A glycine in a short loop marks this site on transcription factor E from a Thermoproteota archaeon, where it lies beside a helical surface of hydrophobic side chains bordered by charged ones. The binder is a three-helix miniprotein of 68 residues. Every structure and outcome here is a prediction, with no affinity measurement behind it.

Target sequence: MTIMKEQDLLLVALTIALGDPEIAEALLKAFSKGEVETTELIELLDMSPADVRRILYRLHDLNLAFQIVRKGEEGERLVFWVLNEKIAPSFVEKRLERTKKVLEEEIKVEEGGEYYVCAADPSHIKISFEEAAFGPESGFLCPVCGASLIPVDREKAVEKIKEAIRLIDVLLKEMKHD

Starting binder: DDDYELLIAAFIAYVVDVILSGGFSPEEKRAYLRDALSVIIDARDGRSIREALREVARAIRRLKRRRR

Here is the predicted structure of the unmutated complex.
Amino acid sequence: MTIMKEQDLLLVALTIALGDPEIAEALLKAFSKGEVETTELIELLDMSPADVRRILYRLHDLNLAFQIVRKGEEGERLVFWVLNEKIAPSFVEKRLERTKKVLEEEIKVEEGGEYYVCAADPSHIKISFEEAAFGPESGFLCPVCGASLIPVDREKAVEKIKEAIRLIDVLLKEMKHD
Amino acid sequence: DDDYELLIAAFIAYVVDVILSGGFSPEEKRAYLRDALSVIIDARDGRSIREALREVARAIRRLKRRRR
């Protein structure tokens, strides 16, 4: 049994929020001593000011970071940022549970019938055999690009969704501190 | 490796959040999710999992920008 440290949960939360574990790790390093002024963050992260601000406001919208405004030595406004470590466990749990529900619903769809997808780009369309043969998309051709529709390997798709759920369940189990 | 699995689970949650917020049709959401999960799950044994996760994230962001 692995007991998750507070920093591990914050790393997971930042990764969920930003989709980039390297940026999440850099943020943890930058905030290691507490609050950080915006200009210092830009230097520490070695990123454009626009990208840093976009990240910080994304985290703020998710309640994973908040601002503190202070006066500098010359009376100027300085904006400091703090990571909200306190909410990281509940943020992670809620997002993983929501993700798990989405994946469970997708299993029901995959088990509900035989489906066809665009051979060139499966994101173009996914329809039943009946729709491909007899519906508006008849003729087994993709309405987006004209490529052929091919059958989905339903068992393999379900297997991958189940593995994703297993990985989520491992993380949820470790969060219980058993 | 427990850290590896934690990052994969976190990234799956990220991908789902992006797909859900993208304004895609139900059919598009299902197709994008299936493709992303296939890449993520197949890449977990790969030599550069973080590179693969970045590739998936970039692809999803591209699809979002294409949407009007």

Each variant applies swaps to the parent sequence, meaning the best binder so far. Swaps always name binder residues.

We begin with p.Leu7Ala/p.Asp17Ser/p.Glu27Lys. Leu7 rests against the target's Leu11 and Pro21, Asp17 forms salt bridges with its Arg95 and Arg98, and Glu27 grazes its Lys126. Here's what these swaps do: they sharply lower predicted affinity. No reliable bound structure emerges. Lost hydrophobic bulk, lost charge pairing and a lysine facing a lysine could each contribute.

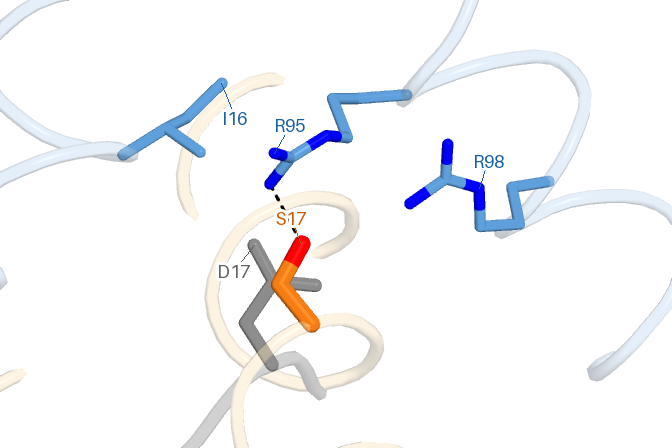
The p.Asp17Ser swap near target Ile16, Arg95 and Arg98, with the old side chain gray, the new one orange and target residues blue. These views use one predicted model apiece and draw its polar contacts as dashes; the text goes by what most predictions agree on, which may be fewer bonds.

In p.Ala10Tyr/p.Tyr32Glu, the outgoing alanine sits against target Val12 and Thr15, and the outgoing tyrosine against target Ser123. The verdict is greatly reduced predicted binding. The binder's placement becomes uncertain. Tyrosine may be too large for the space at position 10, though the other swap could also matter.

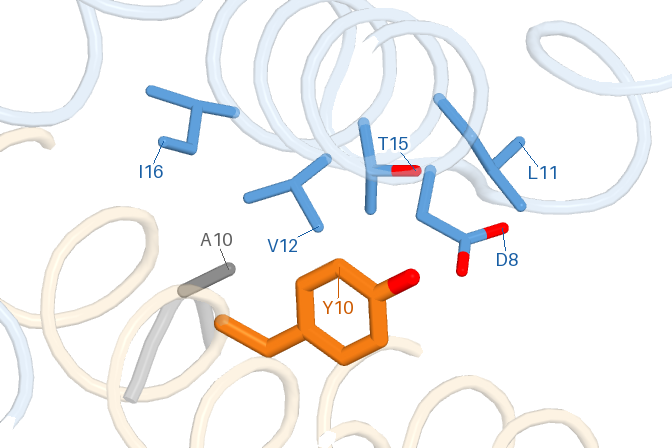
The p.Ala10Tyr swap with target Leu11, Val12, Thr15 and Ile16.

The variant p.Ala31Ile/p.Asp35Thr/p.Asp42Asn alters helix 2. Ala31 touches target Ser123, Asp35 touches target Pro122, and Asp42 pairs with target Lys160. Its predicted affinity falls far below that of the parent sequence. Ile31 only brushes the target, Thr35 makes no lasting contact, and Asn42 reduces the salt bridge to a hydrogen bond. Helix 1 also loses contacts with target Arg166, Leu167 and Ile168, suggesting that the whole binder shifts.

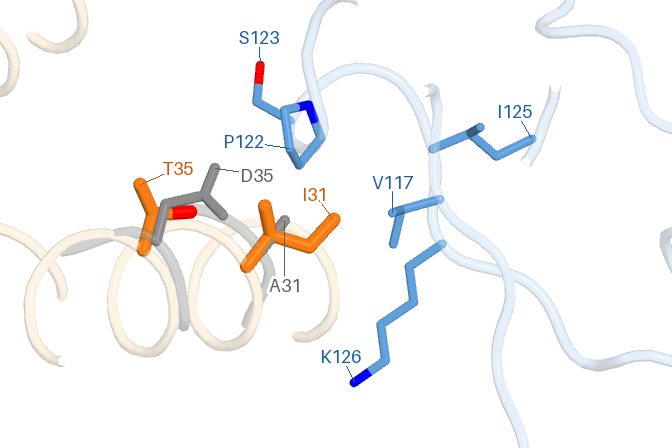
The p.Ala31Ile/p.Asp35Thr swaps near target Pro122, Ser123 and Lys126.

Next is p.Asp2Arg/p.Leu7Phe/p.Ala9Val. Asp2 has no regular partner, Leu7 meets target Leu11 and Pro21, and Ala9 nestles against target Leu167, Ile168 and Leu171. Basically, these swaps push predicted binding downward. Arg2 pairs with target Glu174, Phe7 keeps the leucine's partners, and Val9 additionally reaches target Leu96. However, binder Glu5 loses target Arg166 and binder Phe11 loses target Gly19, so the added bulk may disturb how helix 1 sits.

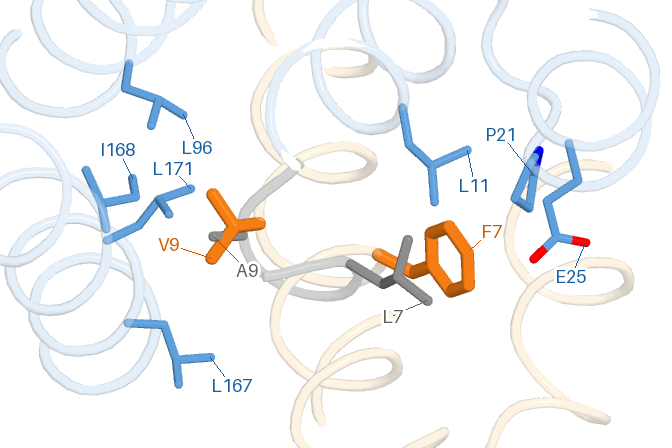
The p.Leu7Phe/p.Ala9Val swaps with target Leu11, Pro21, Leu96, Leu167, Ile168 and Leu171.

With p.Arg30His/p.Ile49Leu, the old arginine lies against target Glu106 and Val109, while the isoleucine has no steady partner on the target. Relative to the parent sequence, this is predicted to be a better binder, and both swaps carry forward. His30 hydrogen-bonds to target Glu106, Glu110 and Lys126, while Leu49 stays off the interface. A compact ring that can both donate and accept hydrogen bonds plausibly suits these mixed charges, although its effect is not isolated.

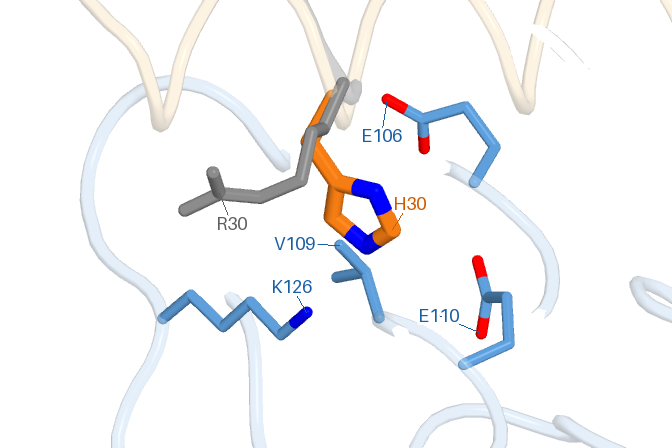
The p.Arg30His swap among target Glu106, Val109, Glu110 and Lys126.

The variant p.Ala13Leu/p.Tyr14Phe/p.Val16Leu changes the middle of helix 1. Ala13 contacts target Ile16 and Thr99, Tyr14 contacts target Ile16, Leu18 and Gly19, and Val16 contacts target Thr99 and Val102. The effect is a steep drop in predicted affinity, with no dependable docking arrangement. The leucines may crowd a close fit between helices, and the missing tyrosine hydroxyl could also count.

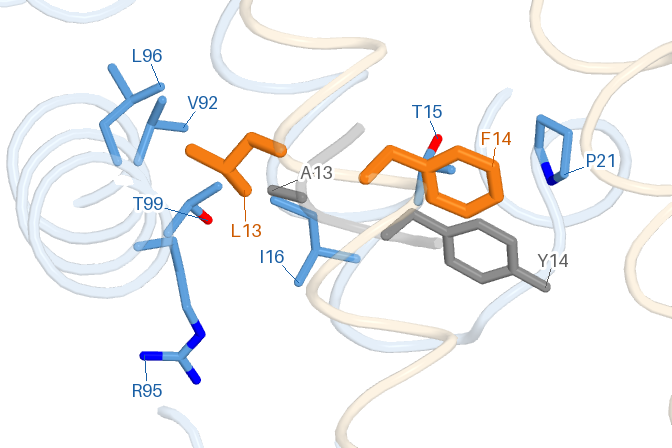
The p.Ala13Leu/p.Tyr14Phe swaps near target Thr15, Ile16, Leu96 and Thr99.

The single swap p.Leu6Arg replaces a leucine that leans on target Leu171. The verdict is improved predicted binding, and this becomes the parent sequence. Arg6 keeps that contact, touches target Met4, and forms salt bridges with target Asp8 and Glu174. Arginine probably fits because its hydrocarbon stem covers hydrophobic surface while its charged tip reaches the neighboring acids.

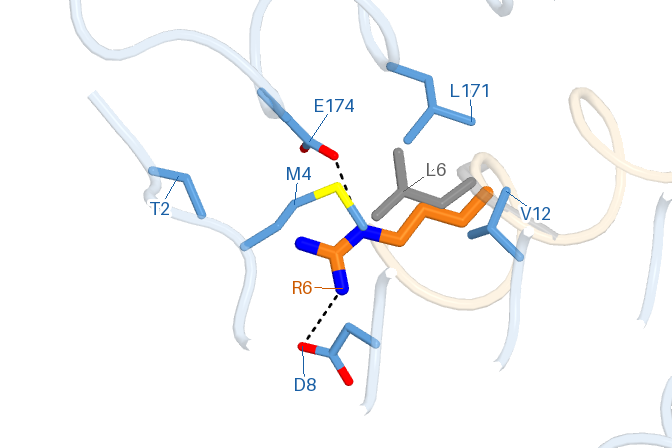
The p.Leu6Arg swap with target Met4, Asp8, Leu171 and Glu174.

In p.Ala10Phe/p.Ala57His/p.Lys64Arg, only Ala10 starts with steady contacts, to target Val12 and Thr15. Predicted affinity ends up greatly diminished. Phe10 meets target Val12, Leu96 and Leu171, while His57 and Arg64 find no partner. Binder Arg6 loses its bridge to target Asp8, and binder Phe11 and Ala13 also lose contacts, as though the ring wedges the helix away.

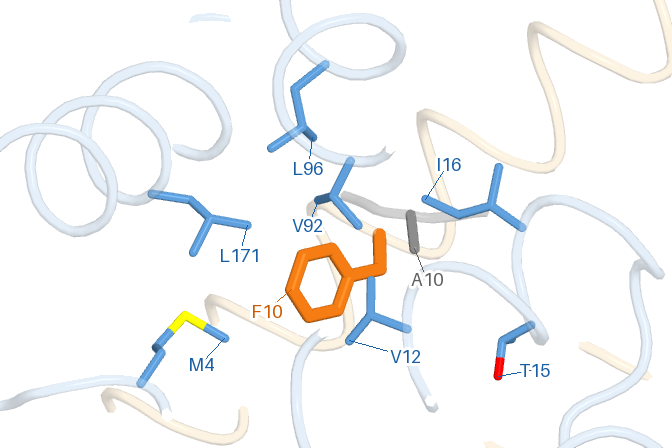
The p.Ala10Phe swap near target Val12, Thr15, Leu96 and Leu171.

The swap p.Leu20Glu puts a charge where leucine touches target Val102. Basically, it leaves predicted binding about where it was, and the parent sequence stays. Glu20 still touches Val102, so this position seems not to need a fully hydrophobic side chain.

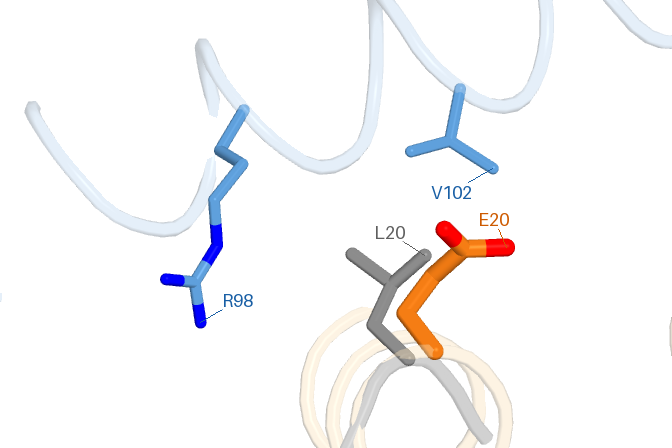
The p.Leu20Glu swap beside target Arg98 and Val102.

Now consider p.Glu5Lys/p.Leu33Asn. Glu5 pairs with target Arg166 and lies along target Leu167, while Leu33 rests on target Glu106. Relative to the parent sequence, this is predicted to be a much poorer binder, and it has no well-defined position on the target. Lysine may repel Arg166, and asparagine may supply too little hydrophobic surface at position 33.

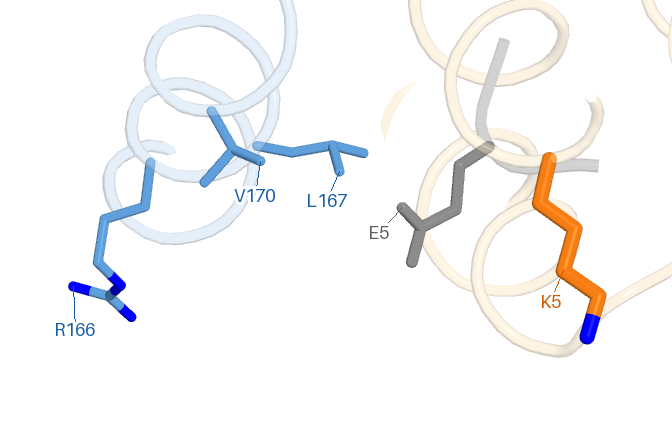
The p.Glu5Lys swap near target Arg166, Leu167 and Val170.

In p.Glu27Arg/p.Leu33Glu/p.Ser38Ala, Glu27 starts out skimming target Lys126, Leu33 rests on target Glu106, and Ser38 hydrogen-bonds to target Lys160. Together the swaps lower predicted affinity drastically, leaving no trustworthy complex to inspect. Arg27 and Glu33 would each face a like charge, and alanine cannot make the serine's hydrogen bond, so several explanations remain open.

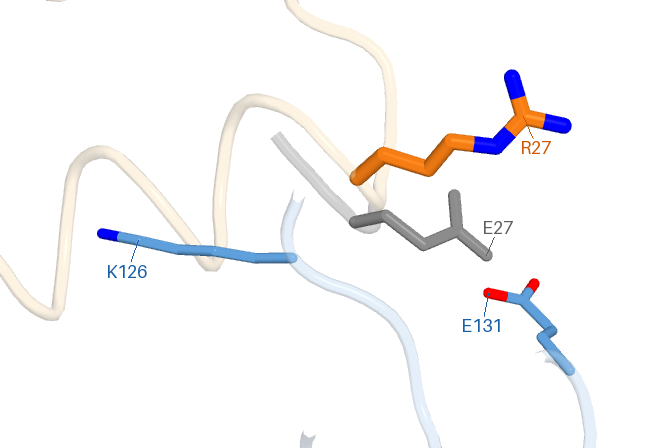
The p.Glu27Arg swap near target Lys126 and Glu131, with the variant overlaid on the earlier design's pose.

The variant p.Ala10Phe/p.Val18Ala replaces the alanine against target Val12 and Thr15, along with a valine that has no steady target contact. The verdict is reduced predicted binding. Phe10 touches target Val12 and Leu171, and Ala18 remains unengaged. Binder Arg6 loses target Met4 and Asp8, and binder Ala13 loses target Thr99, again suggesting that the ring displaces its neighbors.

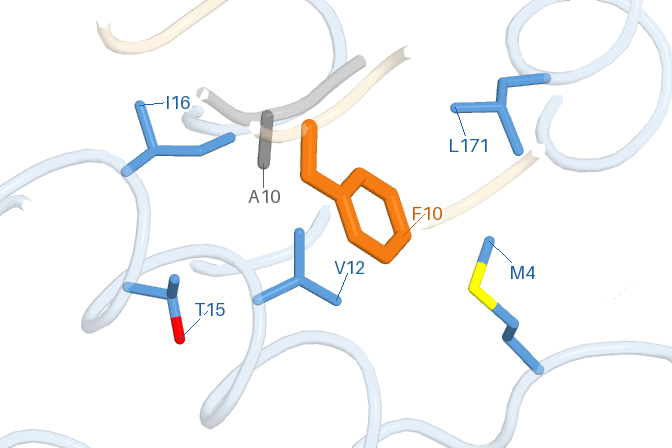
The p.Ala10Phe swap with target Met4, Val12, Thr15 and Leu171.

For p.Ala13Gly/p.Asp35Ala/p.Arg50Lys, Ala13 contacts target Ile16 and Thr99, Asp35 now has no regular partner, and Arg50 lies against target Glu22. Predicted affinity is roughly retained, and the parent sequence stands. Gly13 makes only glancing contacts, Ala35 makes no steady ones, and Lys50 keeps Glu22 while pairing with target Glu25. The small losses and gains may simply cancel.

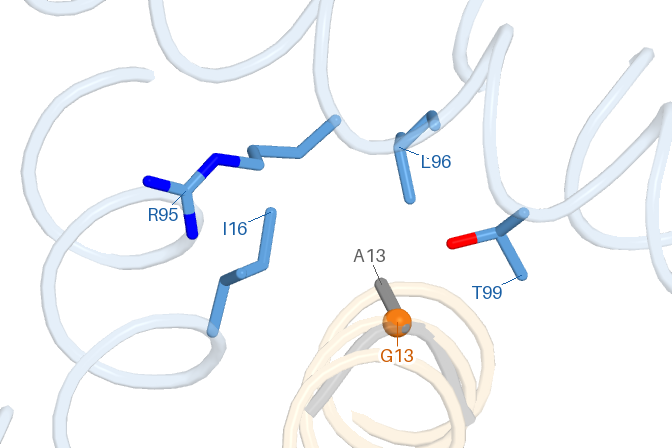
The p.Ala13Gly swap near target Ile16, Leu96 and Thr99.

The variant p.Tyr14Trp/p.Arg54Lys/p.Ala57His replaces the tyrosine against target Ile16, Leu18 and Gly19, plus two helix 3 residues currently without steady partners. Basically, it pushes predicted binding upward, and all three swaps carry forward. Trp14 keeps the tyrosine's partners, Lys54 stays unengaged, and His57 hydrogen-bonds to the backbone of target Gly19. Binder Arg44 leaves both target Glu163 and the like-charged Arg166. A broader ring and a backbone hydrogen bond may suit the exposed glycine loop, but neither is tested alone, and His57 made no such bond alongside Phe10.

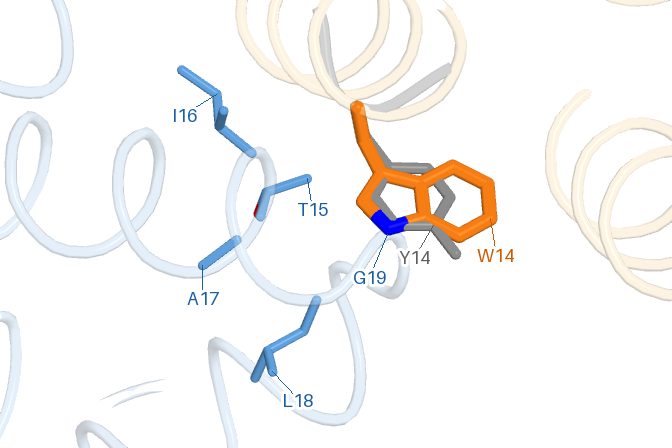
The p.Tyr14Trp swap beside target Ile16, Leu18 and Gly19.

In p.Ala10Phe/p.Trp14Phe, Ala10 again starts against target Val12 and Thr15, and Trp14 against target Ile16, Leu18 and Gly19. Relative to the parent sequence, the result is a far poorer predicted binder. Phe10 reaches target Met4, Leu9, Val12, Val92 and Leu171, while Phe14 trades Leu18 for target Thr15. Binder Arg6 loses target Asp8, as in every Phe10 variant, so the extra packing seems to come at the expense of the existing fit.

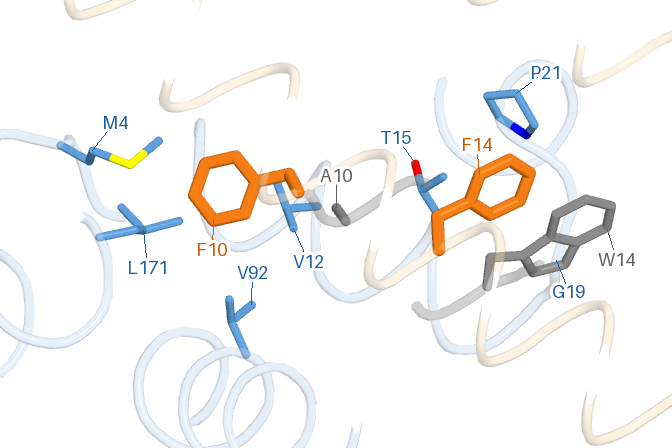
The p.Ala10Phe/p.Trp14Phe swaps with target Met4, Val12, Thr15, Gly19, Val92 and Leu171.

With p.Glu5Ile/p.Ala9Val, the outgoing glutamate contacts target Arg166 and Leu167, and the alanine contacts target Leu167 and Ile168. These swaps leave predicted affinity essentially unchanged and are not kept. Ile5 gives up the salt bridge and only grazes the target, while Val9 adds target Leu96 and Leu171. Either the new packing compensates or the bridge contributes little.

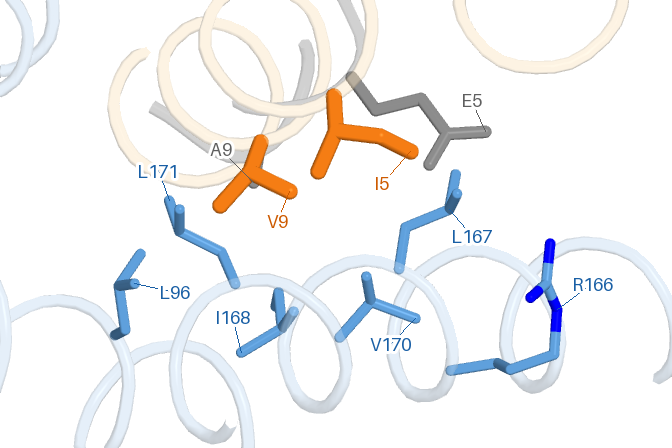
The p.Glu5Ile/p.Ala9Val swaps near target Leu96, Arg166, Leu167 and Leu171.

The best design overall carries p.Leu6Arg/p.Tyr14Trp/p.Arg30His/p.Ile49Leu/p.Arg54Lys/p.Ala57His. It is predicted to bind far better than the starting binder, with a confidently modelled interface.

Final binder: DDDYERLIAAFIAWVVDVILSGGFSPEEKHAYLRDALSVIIDARDGRSLREALKEVHRAIRRLKRRRR

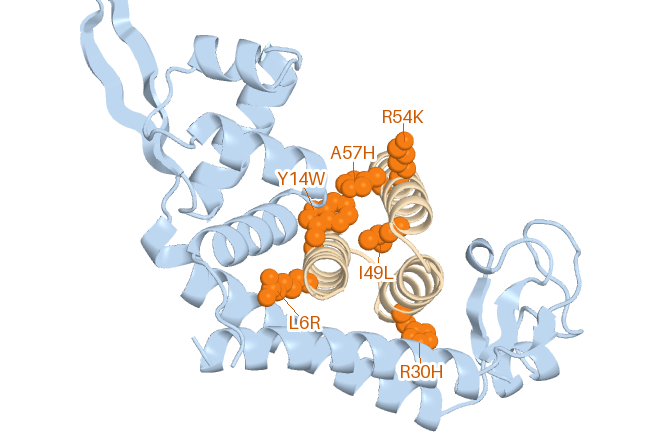
The final complex, with the target pale blue, the binder pale orange and side chains that differ from the start as orange spheres.

The predictions favor a closely seated helix 1 with small side chains at binder positions 9, 10 and 13. Alanine serves at each, with Val9 and Gly13 tolerated in some combinations, whereas every variant with an aromatic residue at 10 fares worse. Binder Leu7, Ile8, Ile12 and Val16 supply the surrounding hydrophobic contact.

Around that core, the favored design has Arg6 reaching target Asp8 and Glu174, His30 bonding to target Glu106 and Glu110, and Trp14 and His57 at the target's Gly19 loop. Only the arginine's benefit is isolated. Evidence from combined swaps also argues for keeping binder Asp17 opposite target Arg95, binder Ser38 and Asp42 opposite target Lys160, and a hydrophobic residue at binder position 33. The predictions discourage positive charges at binder positions 5 and 27, polar replacements at 33, and added bulk that gains contacts by unseating its neighbors.